Target, a hemerythrin-like domain-containing protein from Betaproteobacteria: MFSTAASLPGFDSPIELLLACHDKVRHFAGLCSRLEQHAARHGADEEARAAAASVLRYFQLAAPLHHADEEEDLFPALRELDDAGLSASIDELDAEHEYLGELWCCVHPWLEAMSSGTSDPAPPELEAFSTLYPEHALREEREVYPAAVRLPHDRLAGIGQRMAQRRGARQGP

Starting design, a 70-residue minibinder: QAKRIAERVLRRFAKRKLRKLRRQKGKVSPKTFRRAVRKVLRAVQTLGKKFGLEKFLRPYLAELERLARQ

This is the structural model for those sequences.
């Protein structure tokens, strides 16, 4: 119990946690592309089924929490800076979250079939999904996250606390 | 090819969001409803501009604008 709480990522550094999530996004988006290439040669073998399952778990469970961290906490805080260029970037990236979600609706049935042993042809949306997600993450890292240094430390700490609460960490007083 | 995928995806997105908004009308406060409509409107406008699909999305934008005025 105690050591589990001590092994959680440091929520006192929310931008570093968001960057770590982006590393996972890039990993799993890349795995989608490699899975397509692998399955074209080998079908839905044991390796393909395991890869599909891991991609499904990430984008169904972890990715929505990451978007919520941004949409519910980080982006609203940054909009309070009243920086028109920053706010325009945030508006674009916020809309991209919706678009990525729609691409995911096209991609996940292919992964579900793969994880169950059926190697259907990849949907045409797969390439867009696997290339846009890393590009989206890079834009956030270049255009949005650097502005976090302009937030008061209390504001950042509050964001980190809400990230933890969203995941069920630090329960109780 | 990328634009054709965006057309299909954005049509699906706009249709789903409009259905959800129509179901919510009258079940939440008018302010909450208008806020939800404006959020969808902003997303469709932004994505339409990103992909050069404003003309294609015009019917959905018009309906969203109508709902935002209610």
């Amino acid at each position: 119990m105690f050591s589990t709480a001590a092994s959680l990522p440091g929520f006192d550094s929310p931008i570093e946690l968001l960057l770590a999530c982006h590393d996972k996004v890039r990993h799993f988006a890349g795995l989608c592309s490699r899975l397509e290439q692998h399955a074209a040669r080998h079908g839905a073998d044991e390796e393909a089924r395991a890869a599909a399952a891991s991609v499904l778990r990430y984008f169904q469970l972890a990715a929505p929490l990451h978007h919520a961290d941004e949409e519910e906490d980080l982006f609203p805080a940054l909009r309070e800076l009243d920086d028109a260029g920053l706010s325009a970037s945030i508006d674009e990236l916020d809309a991209e979250h919706e678009y990525l979600g729609e691409l995911w609706c096209c991609v996940h049935p292919w992964l579900e079939a793969m994880s169950s042993g059926t190697s259907d042809p990849a949907p045409p949306e797969l390439e867009a999904f696997s290339t846009l997600y890393p590009e989206h993450a890079l834009r956030e890292e270049r255009e949005v996250y650097p502005a976090a240094v302009r937030l008061p430390h209390d504001r950042l700490a509050g964001i980190g606390q809400r990230m933890a609460q969203r995941r069920g960490a630090r329960q109780g007083p | 090819q990328a634009k054709r995928i965006a057309e299909r995806v954005l049509r699906r997105f706009a249709k789903r969001k409009l259905r959800k908004l129509r179901r919510q009308k009258g079940k939440v406060s008018p302010k909450t409803f208008r806020r939800a409509v404006r959020k969808v409107l902003r997303a469709v406008q932004t994505l339409g501009k990103k992909f050069g699909l404003e003309k294609f999305l015009r019917p959905y934008l018009a309906e969203l604008e109508r709902l935002a005025r209610q």

The site is mostly helical and strongly acidic. Target residues D91, E92, E96, E98, E102 and E125 surround the less polar surfaces of A95, Y99, L103 and the loop residue P124. The binder faces them with its first two helices.

All structures and binding outcomes here are computed predictions, and none is measured. Each step makes one or two swaps in the template, meaning the best binder so far.

## Step 1: R16Y

Does R16Y weaken binding?

Prediction: Yes, greatly. In the binder's first helix, R16 forms a salt bridge with target E102, while tyrosine finds no lasting partner. Removing a positive charge beside this acidic surface probably explains the loss, and R16 stays.

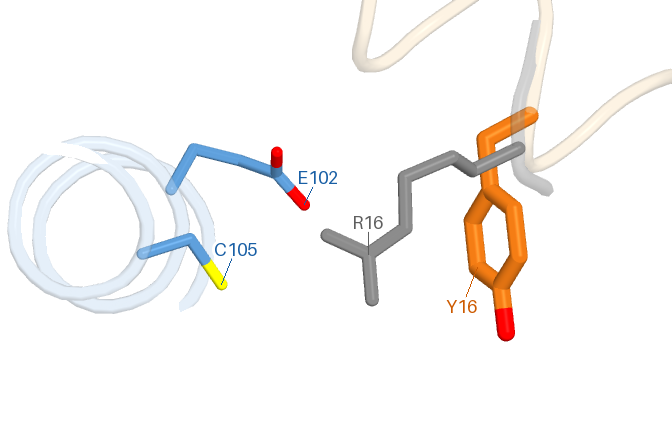
R16Y near target E102 and C105, with the old side chain gray, the new one orange and target residues blue. Throughout, dashed lines are the polar contacts of just the one model drawn; the text goes by what most predictions agree on, which may be fewer bonds.

## Step 2: R8L + L10G

Does R8L + L10G improve binding, or is it a liability?

Prediction: It is a serious liability. On the first helix, R8 pairs with target E125 and L10 rests against target Y99. The variant has no reliable placement on the target. Leucine removes a charge, and glycine removes a side chain and tends to loosen helices, so either swap could be responsible.

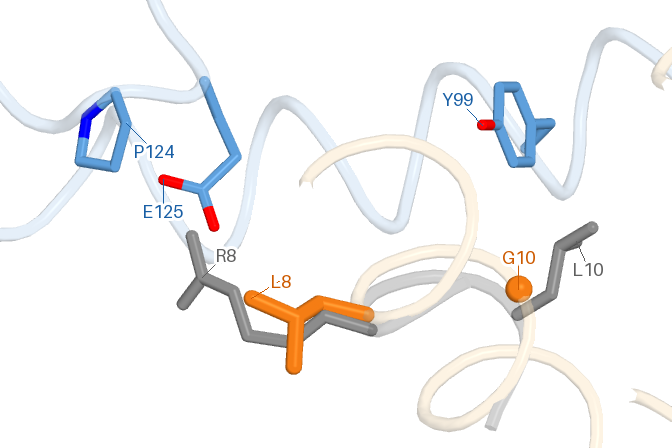
R8L + L10G beside target Y99, P124 and E125.

## Step 3: F13R + R42Y

Suppose the binder carries F13R + R42Y. What happens to its binding?

Prediction: It probably weakens sharply. Binder F13 lies against target E98 and E102, while R42, on the second helix, only grazes target D91. Arginine might seem a natural partner for glutamates, yet the variant cannot be placed convincingly. Position 13 may prefer nonpolar contact with their carbon stems, although R42Y could also contribute.

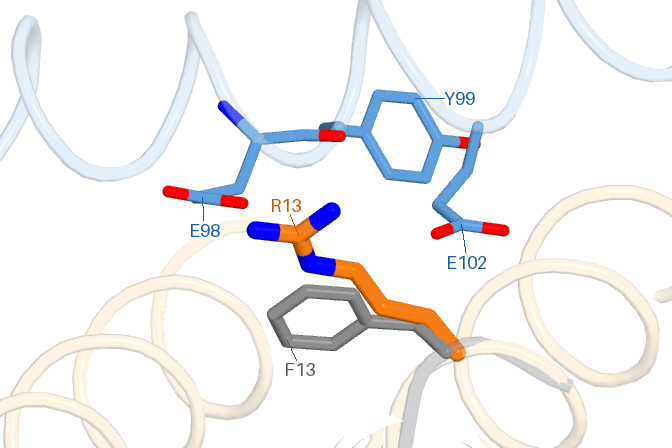
F13R overlaid on the template's pose, with target E98, Y99 and E102.

## Step 4: V9K + F13H

Is binding enhanced by V9K + F13H?

Prediction: No, it is much diminished. Binder V9 nestles against target Y99 and E102, one helical turn from F13. With both replaced, the binding arrangement becomes uncertain. Polar side chains may be costly to shield from water here, even near acidic partners.

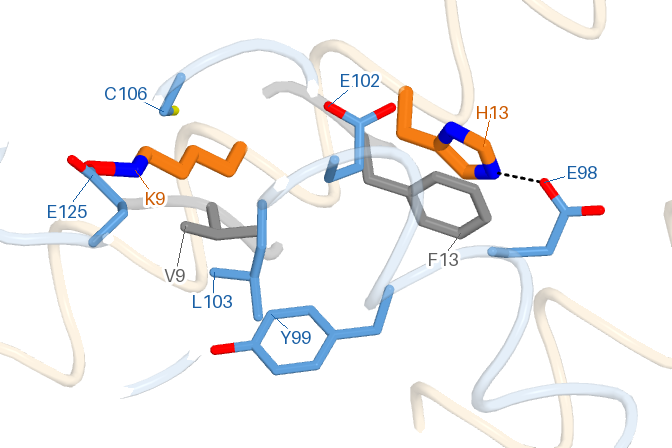
V9K + F13H among target E98, Y99, E102 and L103.

## Step 5: I5V

Would the I5V variant bind less well than the template?

Prediction: No, it should bind better. Near the start of the first helix, I5 touches target P124, whereas valine touches both P124 and E125. Being one carbon smaller may let this branched side chain settle more snugly. I5V enters the template.

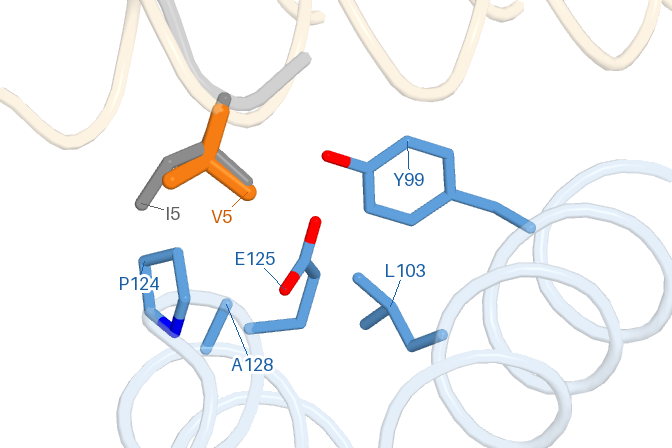
I5V near target P124, E125 and A128.

## Step 6: V5A

Does V5A weaken binding?

Prediction: Yes, severely. Valine meets target P124 and E125, but the alanine variant has no dependable fit. A lone methyl group is probably too small for a space that valine fills better than isoleucine does. V5 stays.

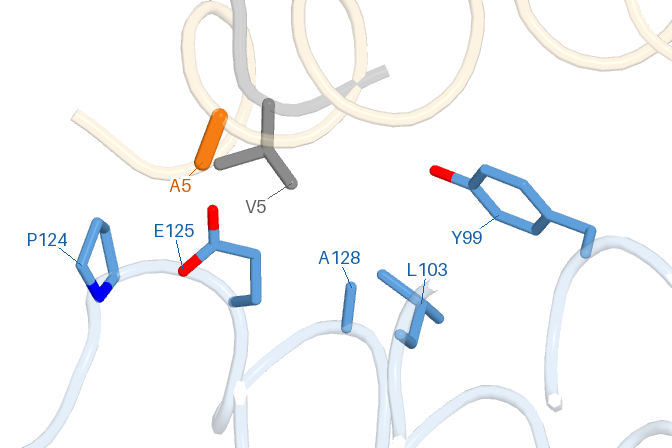
V5A beside target P124, E125 and A128.

## Step 7: V9F + K17D

Does V9F + K17D help binding, or hinder it?

Prediction: It hinders binding badly. In the template, V9 contacts target Y99, E102 and L103, and K17, further along the helix, forms a salt bridge with target E98. The variant's placement is unresolved. Phenylalanine may crowd its neighbors and aspartate may repel E98, but the pair cannot separate these effects.

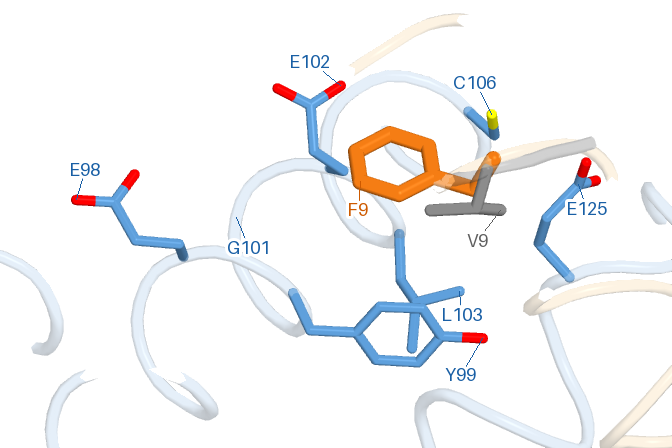
V9F superimposed on the template's pose, near target Y99, E102 and L103.

## Step 8: L47K + K50Y

Suppose L47K + K50Y is introduced. How does binding respond?

Prediction: It likely falls steeply. On the second helix, L47 covers target A95 and Y99, while K50 lies along target E96 and pairs with its charge. No trustworthy arrangement emerges for the variant. The likely trouble is a charge placed on a nonpolar patch, a lost salt bridge, or both.

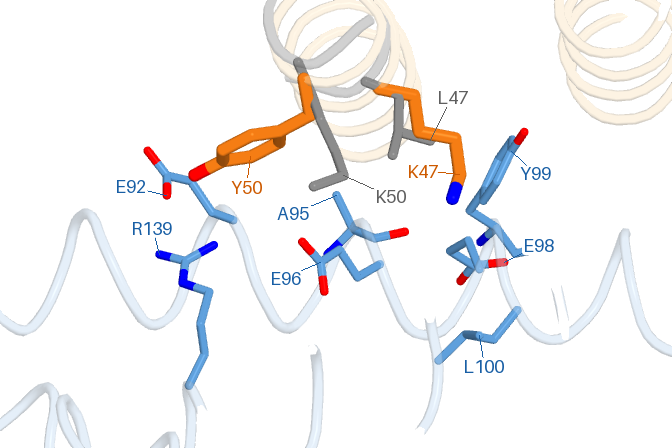
L47K + K50Y overlaid on the template's pose, with target A95, E96 and Y99.

## Step 9: V37A + K55R

Does V37A + K55R enhance binding to the target?

Prediction: No, it is essentially unaltered. Binder positions 37 and 55, in the second and third helices, make no persistent target contact before or after the swaps, which fits a neutral result. Neither swap is kept.

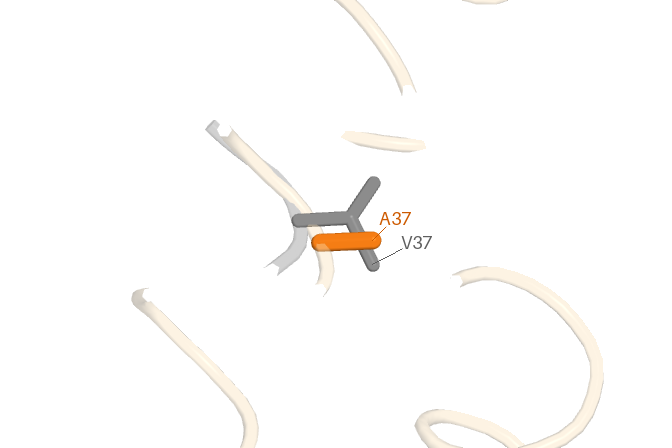
V37A, with no target residue near enough to be shown.

## Step 10: K50H + F51W

Would K50H + F51W bind less well than the template?

Prediction: Yes, far less well. Binder K50 pairs with target E96 and F51 leans on target Y99, whereas the variant docks in no convincing way. Histidine is shorter than lysine and mostly uncharged, and tryptophan may be too bulky. Either could account for the drop.

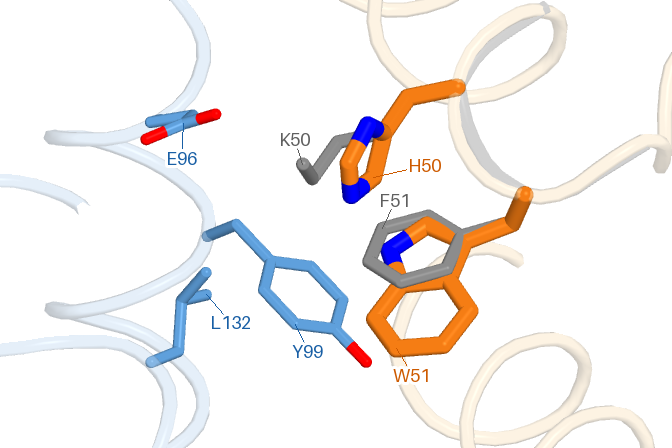
K50H + F51W laid over the template's pose, near target E96, Y99 and L132.

## Step 11: V9M

Does V9M weaken binding?

Prediction: Yes, by a wide margin. Valine sits among target Y99, E102 and L103, and methionine leaves the binder's placement in doubt. Because this swap comes alone, it suggests that being nonpolar is not enough at position 9: the side chain probably needs to be compact too.

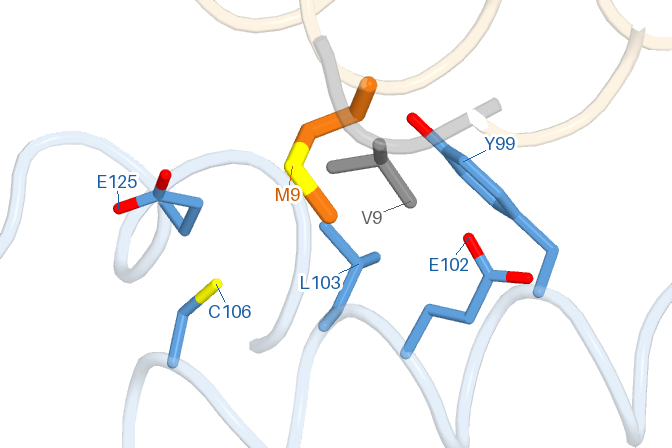
V9M among target Y99, E102, L103 and C106.

## Step 12: F13L

Does F13L improve binding, or is it a liability?

Prediction: It improves binding. Leucine keeps phenylalanine's contacts with target E98 and E102, and binder A43 now reaches target A95. The smaller nonpolar side chain may let the second helix settle closer. F13L joins I5V in the template.

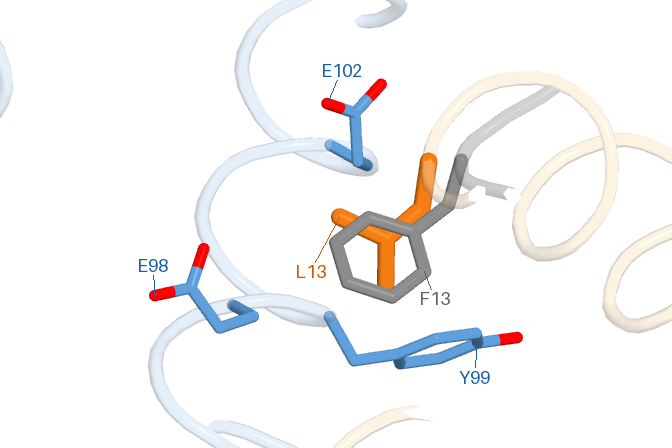
F13L beside target E98, Y99 and E102.

## Step 13: L13P

Suppose the template takes on L13P. What becomes of its binding?

Prediction: It probably weakens drastically. Leucine rests on target E98 and E102, but the proline variant finds no clear seat. Proline lacks the backbone NH that a helix uses for hydrogen bonding, so it likely distorts the first helix. L13 stays.

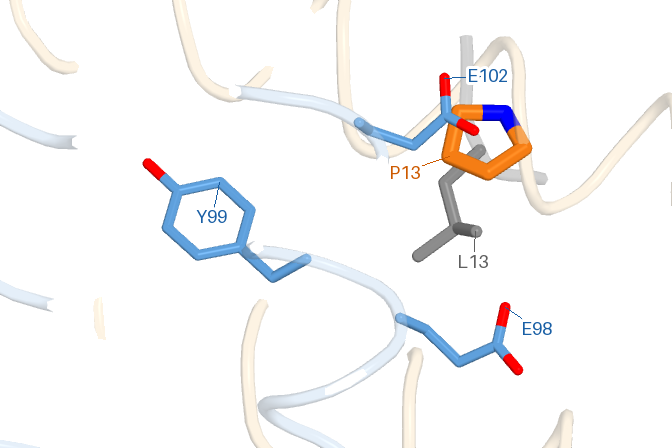
L13P near target E98, Y99 and E102.

## Step 14: A43I + T46I

Is binding enhanced by A43I + T46I?

Prediction: Yes, it is enhanced. On the second helix, position 43 keeps its contact with target A95 and adds E98, while position 46 keeps target E92 and A95 and adds D91. Binder R12 also gains a hydrogen bond to the backbone of target E102. Larger nonpolar side chains plausibly fill space around A95, though neither swap can be credited alone. Both enter the template.

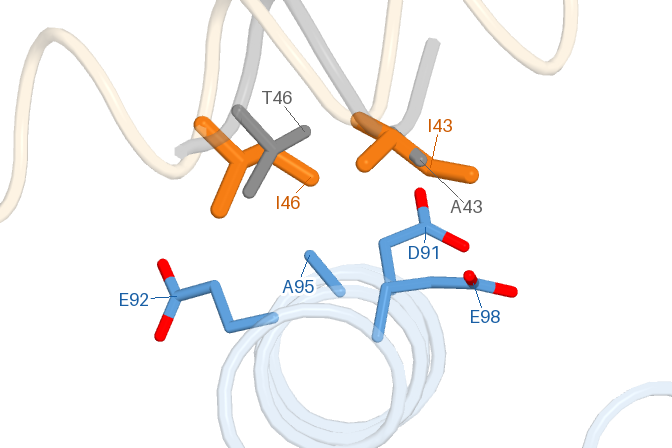
A43I + T46I with target D91, E92, A95 and E98.

## Step 15: I46Y + F51I

Would I46Y + F51I bind less well than the template?

Prediction: Yes, much less well. Binder Y46 still touches target E92 and gains hydrogen bonds to target E96 and R139, but leaves D91 and A95. Binder I51 retains contact with target Y99.

The rest of the interface shifts too. Binder R12 loses its backbone hydrogen bond, L13 trades target E102 for Y99, and I43 loses target E98. Binder R16 gains a salt bridge to E98, while binder K39 approaches the like charge of target R139. The new polar bonds apparently cannot repay the disrupted fit, and neither swap is kept.

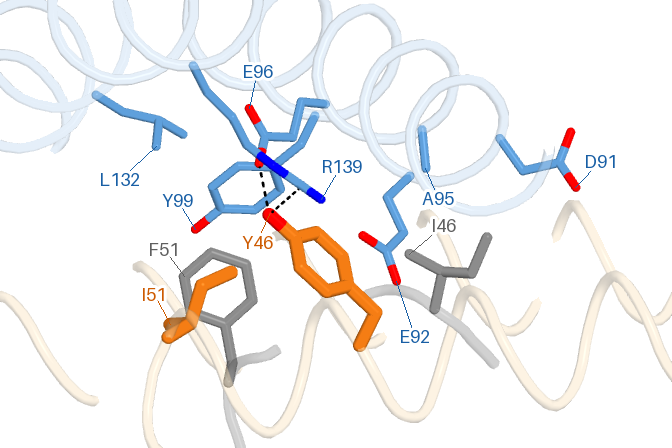
I46Y + F51I near target E92, A95, E96, Y99 and R139.

## Step 16: K17Q

Does K17Q weaken binding?

Prediction: No, binding looks unaffected. Glutamine replaces the salt bridge to target E98 with a hydrogen bond, and binder R12 loses its bond to the backbone of target E102. A neutral polar partner seems sufficient here, but with no gain the template keeps K17.

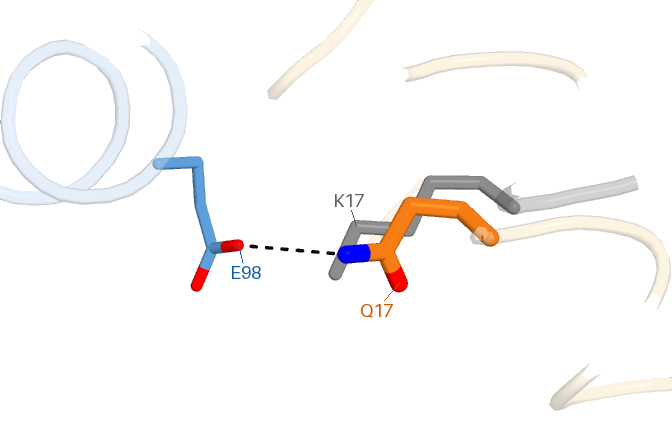
K17Q beside target E98.

## What the target wants

The best design carries I5V + F13L + A43I + T46I. It is predicted to bind far better than the start, with a confidently modeled interface.

Final design: QAKRVAERVLRRLAKRKLRKLRRQKGKVSPKTFRRAVRKVLRIVQILGKKFGLEKFLRPYLAELERLARQ

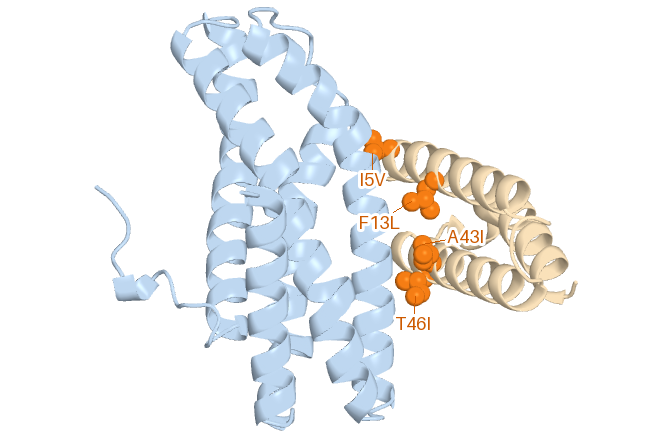
The final complex, with the target pale blue, the binder pale orange and side chains changed from the start as orange spheres.

The predictions favor a closely fitted nonpolar center. On the binder's first helix, that means valine at 5 against target P124, compact V9 together with L10 against target Y99, and leucine at 13 across target E98 and E102. On the second, I43, I46 and L47 gather around target A95, with F51 on target Y99.

Around that center, they favor long, positive side chains: binder R8 for target E125, R12 and R16 for target E102, R42 for target D91, and K50 for target E96. At binder position 17, lysine or glutamine serves target E98 about equally.

Single swaps argue against alanine at 5, methionine at 9, proline at 13 and tyrosine at 16. Paired swaps suggest, less directly, avoiding charges in the nonpolar center, an acid facing target E98, and bulkier aromatic rings at binder positions 9, 46 and 51.